Designing a minibinder for an actinomycete carrier domain

How can a small protein recognize a surface where oily side chains lie among charged ones? Covering the oily groups releases water, but covering their charged neighbors carries a cost unless new partners replace that water. This was the problem posed by a largely helical, acidic site on a carrier domain-containing protein from Actinomycetes. All structures and binding outcomes here were computed rather than measured, and may be mistaken.

Target sequence: MHLPTLEVSVDRLMAVSRISVFDPDTPLTTSGVDSLDLMEWVYDMQEQYPDLGVDETIVESIDDTVTFRAVHQQLLAVHSTVAVAPAAGGK

Starting 72-residue minibinder: SNYSDEEIAAILLEILKETLAEFRAAIPGFGEKDYPKVLVAVMKKARKKGFEDVFRRNQAEFRKALEKLAKQ

Computed backbone of the complex, before any changes:
């Protein structure tokens, strides 16, 4: 199974938001991306990665401090909690 | 000429009503947490019709309309 890289997640967000410049390390609220764009992105990611256990909860607490990198990390964290593969004991 | 913004908004409101009904029927326990799903679906339908800009400029009004309709 291939998980999305941050770059892939960013590319898809930019596509749904129709923006041409995006920095995943600045606050999302300054980017022109609104909650509707984020929800479209979540549903797009669910469609592209059907084995991810992601839902809208990863974007429900967006405030002026939340970056897209943090949202992407939350997406990966959701997958890690639902993965059936045995824990290898490492990161 | 083409449709005015007000005419497009009326069309989008009908799409919102239909889409809300579809999601209510499909999601057991439908509630406020599901409103973004409806709005995204309406936006995608608006995009297909070429009405996305009107939908996005009036998001707050469509969100309020959804809230009213969902209480029915």
């Amino acid at each position: 199974m291939h998980l999305p890289t941050l770059e892939v997640s960013v590319d898809r967000l930019m596509a749904v938001s129709r923006i041409s410049v995006f920095d995943p390390d600045t606050p999302l609220t300054t980017s022109g991306v609104d909650s509707l764009d984020l929800m479209e992105w979540v549903y797009d990611m669910q469609e592209q990665y059907p084995d991810l256990g992601v839902d809208e909860t990863i974007v429900e607490s967006i405030d002026d401090t939340v970056t897209f990198r943090a949202v992407h990390q939350q997406l990966l964290a959701v997958h890690s909690t639902v993965a059936v593969a045995p824990a290898a004991g490492g990161k | 000429s083409n449709y005015s913004d007000e005419e497009i908004a009326a069309i989008l409101l009908e799409i919102l009503k239909e889409t809300l009904a579809e999601f209510r029927a499909a999601i057991p326990g439908f509630g406020e947490k599901d409103y973004p799903k409806v709005l995204v679906a309406v936006m995608k339908k608006a995009r297909k019709k070429g009405f996305e800009d009107v939908f996005r400029r009036n998001q707050a009004e469509f969100r309020k309309a959804l809230e009213k309709l969902a209480k029915q």

The binder met the site with its second and third helices. Below, target residues are always identified as such, and all others belong to the binder.

The first design combined p.Arg24Lys, p.Pro36Asp and p.Met43Arg. Arg24 in helix 1 had no lasting target contact, while in helix 2, Pro36 touched target Met39 and Met43 lay against target Leu36 and Glu40. It was predicted to bind far better and became the working design. Lys24 stayed unengaged, Asp36 touched target Leu36 and Met39, and Arg43 still covered target Leu36 while forming salt bridges with target Asp37 and Glu40. Lys44 also gained a bridge to target Asp44. Arginine's oily stem and positive tip plausibly suited this mixed patch, though no mutation was tested alone.

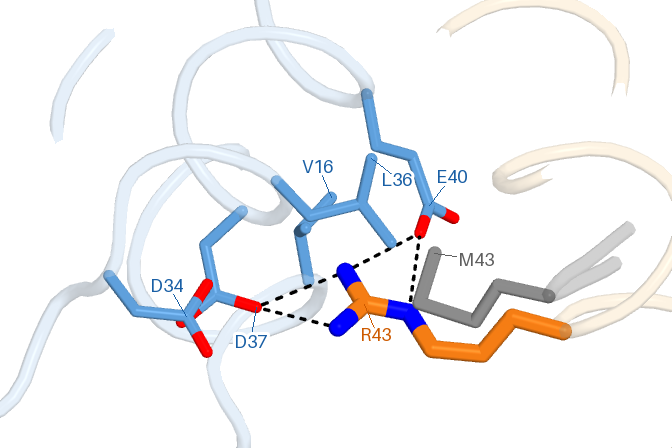
The p.Met43Arg mutation, with the old side chain gray, the new one orange, and target residues including Leu36, Asp37 and Glu40 blue. Dashes in these pictures mark polar contacts in a single prediction; the text goes by what most predictions agree on, which may be fewer bonds.

In helix 3, p.Glu52Asp, p.Arg56Glu and p.Gln59Asn changed residues that bridged to target Arg18, bridged to target Asp37 and hydrogen-bonded to target Asp34, respectively. The calculation strongly disfavored this design and found no reliable binding arrangement. The shortened side chains may have fallen short of their partners, and Glu56 may have repelled target Asp37.

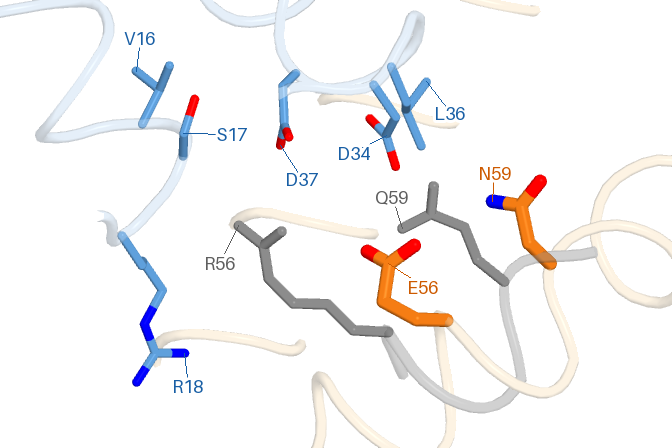
Mutations p.Arg56Glu and p.Gln59Asn near target Arg18, Asp34 and Asp37.

Next came p.Asp36His, p.Lys44Leu and p.Glu52Pro. Asp36 had touched target Leu36 and Met39, while Lys44 and Glu52 had paired with target Asp44 and Arg18. The combination was expected to hurt greatly. The binder's placement became uncertain, perhaps because charged partners were removed and proline disturbed helix 3.

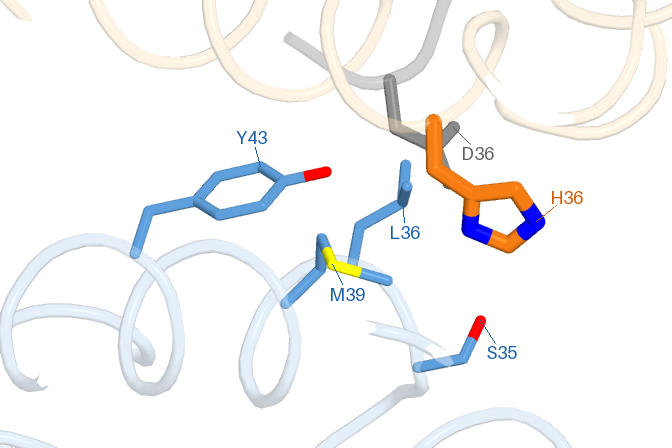
The p.Asp36His mutation beside target Leu36 and Met39.

Another design carried p.Lys37Asn, p.Arg47Tyr and p.Gln59Phe. Lys37 had held target Tyr43 through packing and a backbone hydrogen bond, Arg47 had bridged to target Glu40, and Gln59 had bonded to target Asp34. Predicted binding was far worse, with no convincing complex. The aromatic rings probably could not replace those polar interactions.

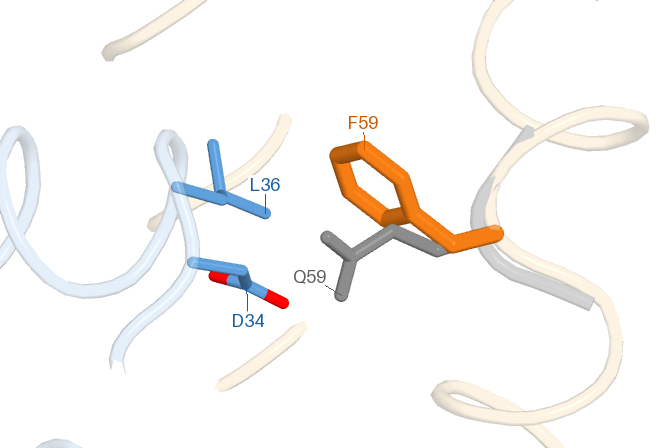
The p.Gln59Phe mutation, overlaid on the working design's pose, with target Asp34 and Leu36.

The pair p.Lys37Met and p.Arg56Tyr replaced the lysine on target Tyr43 and the helix 3 arginine paired with target Asp37. This was computed to be unfavorable. Met37 still touched target Tyr43 but lost the hydrogen bond. Tyr56 kept the arginine's bond to the backbone of target Val16 but lost the salt bridge. These losses apparently outweighed removing a positive charge beside target Arg18.

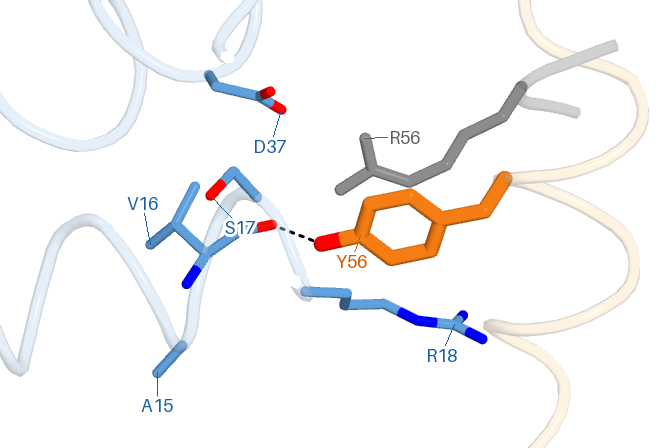
The p.Arg56Tyr mutation with target Val16, Arg18 and Asp37.

Leu39 rested on target Leu36 and Arg63 grazed it before p.Leu39Phe and p.Arg63Glu were introduced. The design was predicted to bind worse. Phe39 kept its contact, Glu63 had none, and Lys37 lost its hydrogen bond to target Tyr43, possibly because the larger ring shifted helix 2.

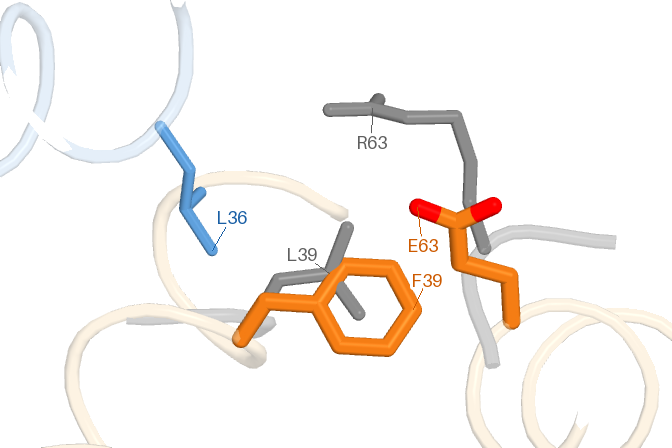
Mutations p.Leu39Phe and p.Arg63Glu around target Leu36.

With p.Asp36Ser, p.Arg43Glu and p.Arg47Leu, the changes fell on a neighbor of target Met39 and the arginines paired with target Glu40. The result was computed to be highly unfavorable, and no dependable pose emerged. An acid facing target Asp37 and Glu40 likely turned attraction into repulsion.

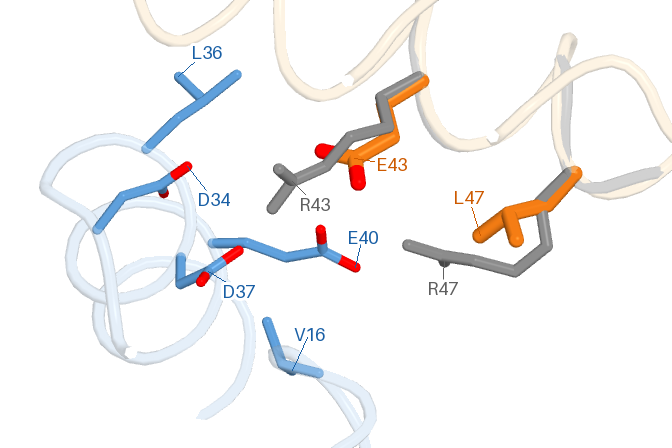
Mutations p.Arg43Glu and p.Arg47Leu, overlaid on the working design's pose, near target Asp37 and Glu40.

Mutations p.Arg47Lys and p.Glu52Lys altered salt-bridge partners of target Glu40 and Arg18, respectively. They were expected to hurt badly, and the binder could not be placed with confidence. Lys52 may have repelled target Arg18, while Lys47 kept its charge but lacked arginine's reach.

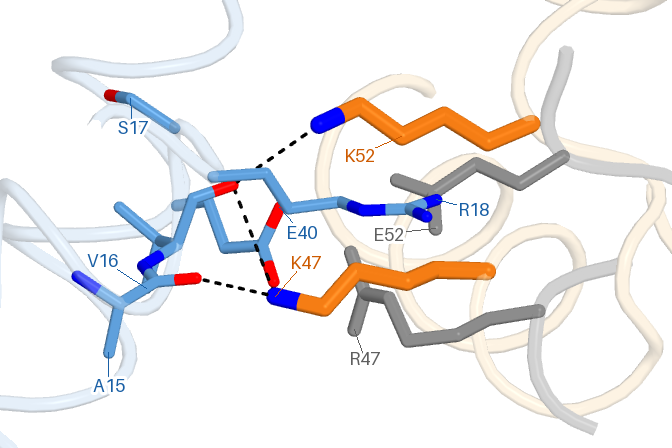
Mutations p.Arg47Lys and p.Glu52Lys with target Arg18 and Glu40.

In helix 3, p.Phe51Tyr and p.Ala65Glu changed residues with no persistent target contact. The calculation favored this pair, and both were carried into the working design. Neither new residue engaged the target steadily, so the contacts did not explain the gain.

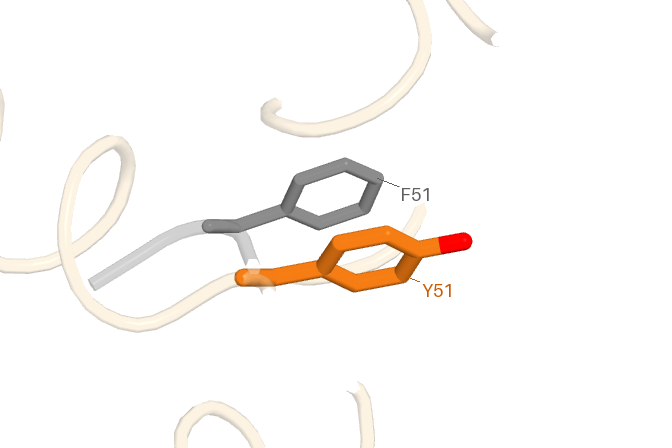
The p.Phe51Tyr mutation, with no target residue close enough to draw.

Onto this background went p.Ile15Phe, p.Val40Ile and p.Gln59Arg. Ile15 in helix 1 lay outside the interface, Val40 sat among target Leu36, Glu40 and Tyr43, and Gln59 touched target Leu36. The design was predicted to bind much worse. Ile40 added contact with target Met39 and Arg59 bridged to target Asp34, but Lys37 lost its hydrogen bond. Extra bulk may have displaced helix 2, or Phe15, still off the interface, may have strained the fold.

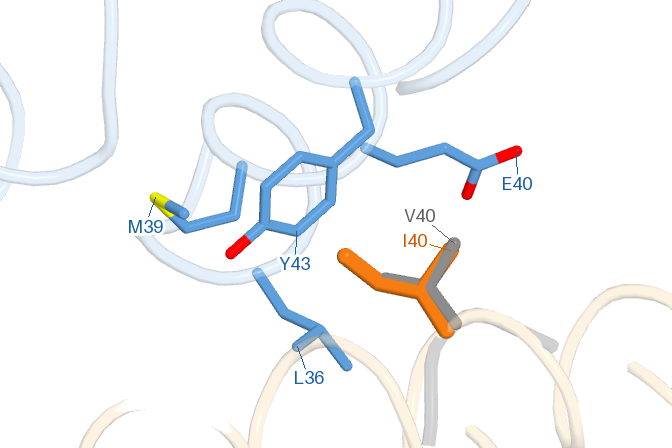
The p.Val40Ile mutation among target Leu36, Met39, Glu40 and Tyr43.

Mutations p.Asp36Ile and p.Val40Phe changed residues a helical turn apart, both touching target Leu36. They were strongly disfavored by the calculation. Ile36 additionally reached target Ser35 and Phe40 reached target Met39, yet Lys37 left target Tyr43, and Glu52 approached the like-charged target Glu40. The ring probably wedged the helices out of alignment.

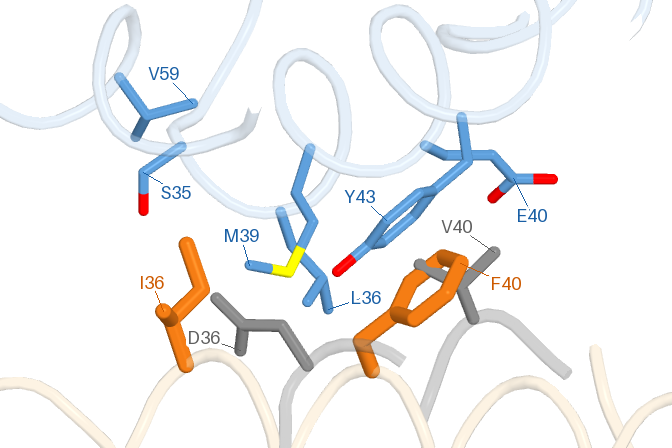
Mutations p.Val40Phe and p.Asp36Ile with target Leu36, Met39 and Tyr43.

Then p.Asp36Ile was paired with p.Glu52Arg, replacing a neighbor of target Met39 and a partner of target Arg18. This was computed to be very unfavorable, leaving no well-defined complex. As with lysine, a positive charge at position 52 plausibly repelled target Arg18, although Ile36 may have contributed.

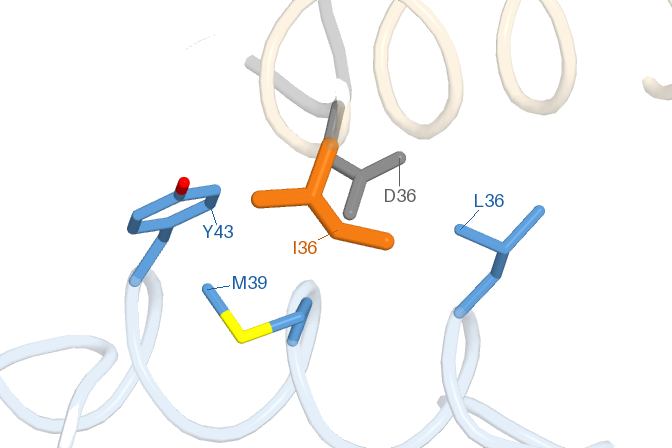
The p.Asp36Ile mutation near target Leu36, Met39 and Tyr43.

The design with p.Val40Trp and p.Arg47Lys changed the valine lying against target Glu40 and an arginine bridging to it. Together they were expected to hurt severely. Trp40 touched target Glu40 and Tyr43 but missed target Leu36, Lys47 made no stable contact, and Lys37 lost target Tyr43. Crowding and shorter reach were both plausible causes.

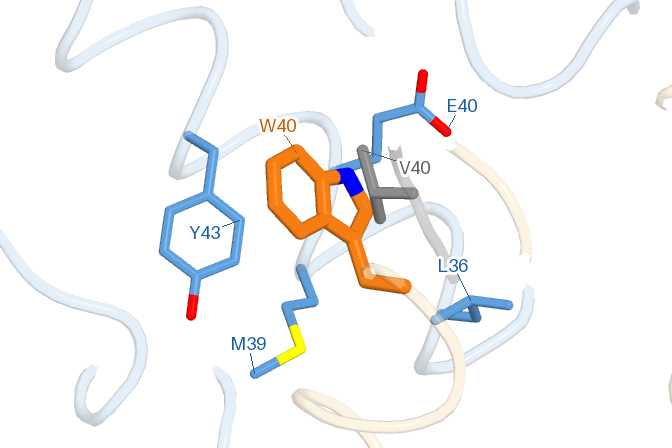
The p.Val40Trp mutation with target Leu36, Glu40 and Tyr43.

Along helix 2, p.Leu39Trp, p.Arg43Trp and p.Arg47Asn replaced the leucine on target Leu36 and the arginines serving target Asp37 and Glu40. The calculation heavily disfavored them and gave no trustworthy pose. Bulky rings likely crowded the site while leaving its acids poorly compensated.

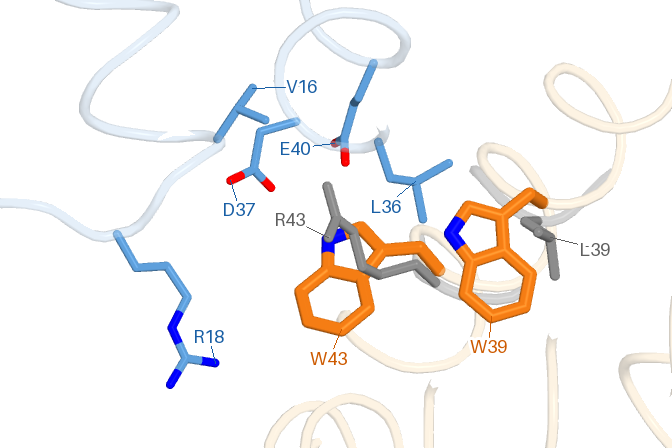
Mutations p.Arg43Trp and p.Leu39Trp, overlaid on the working design's pose, near target Leu36, Asp37 and Glu40.

Another set comprised p.Asp36Met, p.Lys44His and p.Asp53Trp. Asp36 had touched target Leu36 and Met39, while Lys44 and Asp53 had bridged to target Asp44 and Arg18. Binding was predicted to be far worse. Met36 touched target Ser35 and Leu36, His44 only brushed target Glu40, and Trp53 found no steady partner. A new bridge from Lys37 to target Glu56 apparently could not repay those lost.

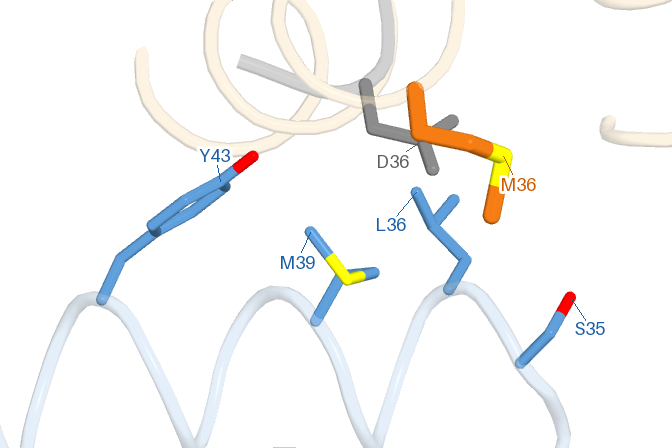
The p.Asp36Met mutation beside target Ser35, Leu36 and Met39.

Mutations p.Arg43Asn and p.Arg47Pro exchanged the arginines facing target Asp37 and Glu40 for neutral residues. The pair was computed to be deeply unfavorable, with the binding geometry unresolved. Lost charge pairing was a likely cause, perhaps compounded by proline distorting helix 2.

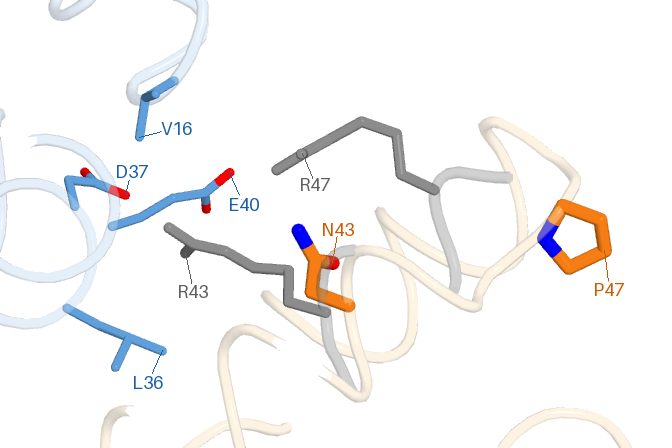
Mutations p.Arg43Asn and p.Arg47Pro, overlaid on the working design's pose, with target Asp37 and Glu40.

Before p.Val40His and p.Phe55Met, Val40 nestled among target Leu36, Glu40 and Tyr43, and Phe55 scarcely reached target Leu36. These mutations were expected to hurt greatly, and no credible pose was found. Histidine may have been too large, like the other replacements for Val40.

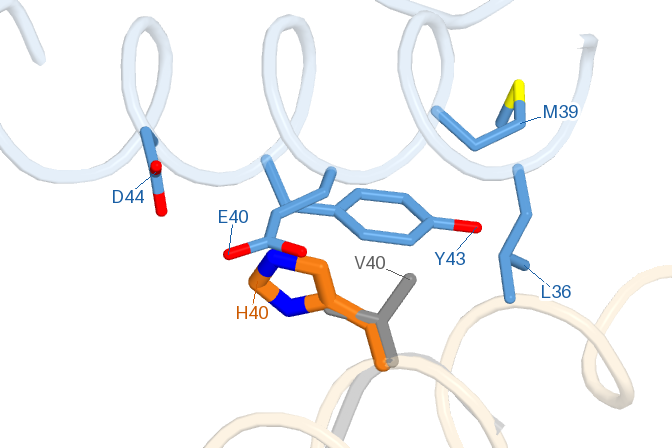
The p.Val40His mutation, overlaid on the working design's pose, among target Leu36, Glu40 and Tyr43.

The combination of p.Arg43Met and p.Lys48Glu restored methionine where arginine had bridged to target Asp37 and Glu40, and changed a lysine without lasting target contact. It was predicted to bind far worse. Met43 lay against target Leu36 and Glu40 without salt bridges, and Lys44 lost its bridge to target Asp44. This supported a need for positive charge at position 43, although Glu48 also made the binder more negative.

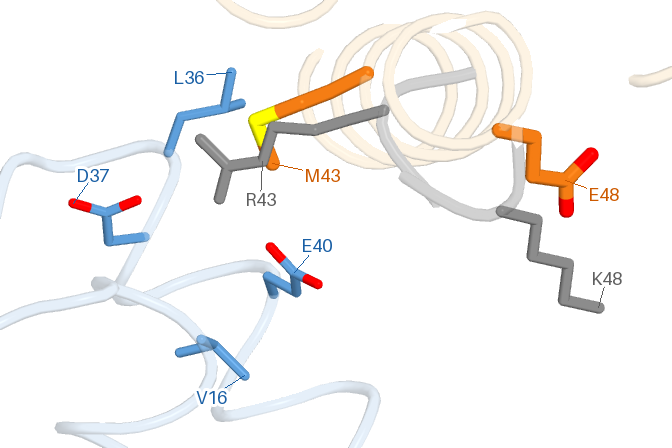
Mutations p.Arg43Met and p.Lys48Glu with target Leu36, Asp37 and Glu40.

The best design overall carried p.Arg24Lys, p.Pro36Asp, p.Met43Arg, p.Phe51Tyr and p.Ala65Glu, and was predicted to bind far better than the start.

Its sequence: SNYSDEEIAAILLEILKETLAEFKAAIPGFGEKDYDKVLVAVRKKARKKGYEDVFRRNQAEFRKELEKLAKQ

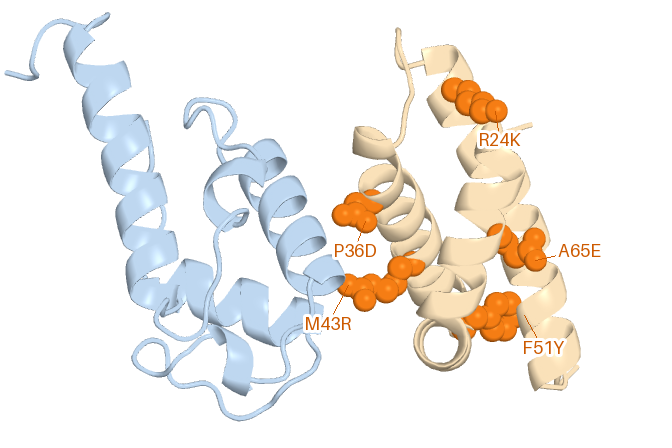
The final complex, with the target pale blue, the binder pale orange, and side chains differing from the start as orange spheres.

The predictions favored a compact oily center bordered by matched charges. On helix 2, that meant Leu39 and a small Val40 against target Leu36, Asp36 beside target Met39, Lys37 on target Tyr43, and positive Arg43, Lys44 and Arg47 facing target Asp37, Glu40 and Asp44. On helix 3, it meant acidic Glu52 and Asp53 beside target Arg18, Arg56 paired with target Asp37, and Gln59 against target Leu36.

The calculation disfavored designs that removed or reversed these charges, enlarged positions 39 or 40, or put proline at 47 or 52, and added contacts did not guarantee better predicted binding. Because mutations always came in groups, each preference at a single position remained an inference.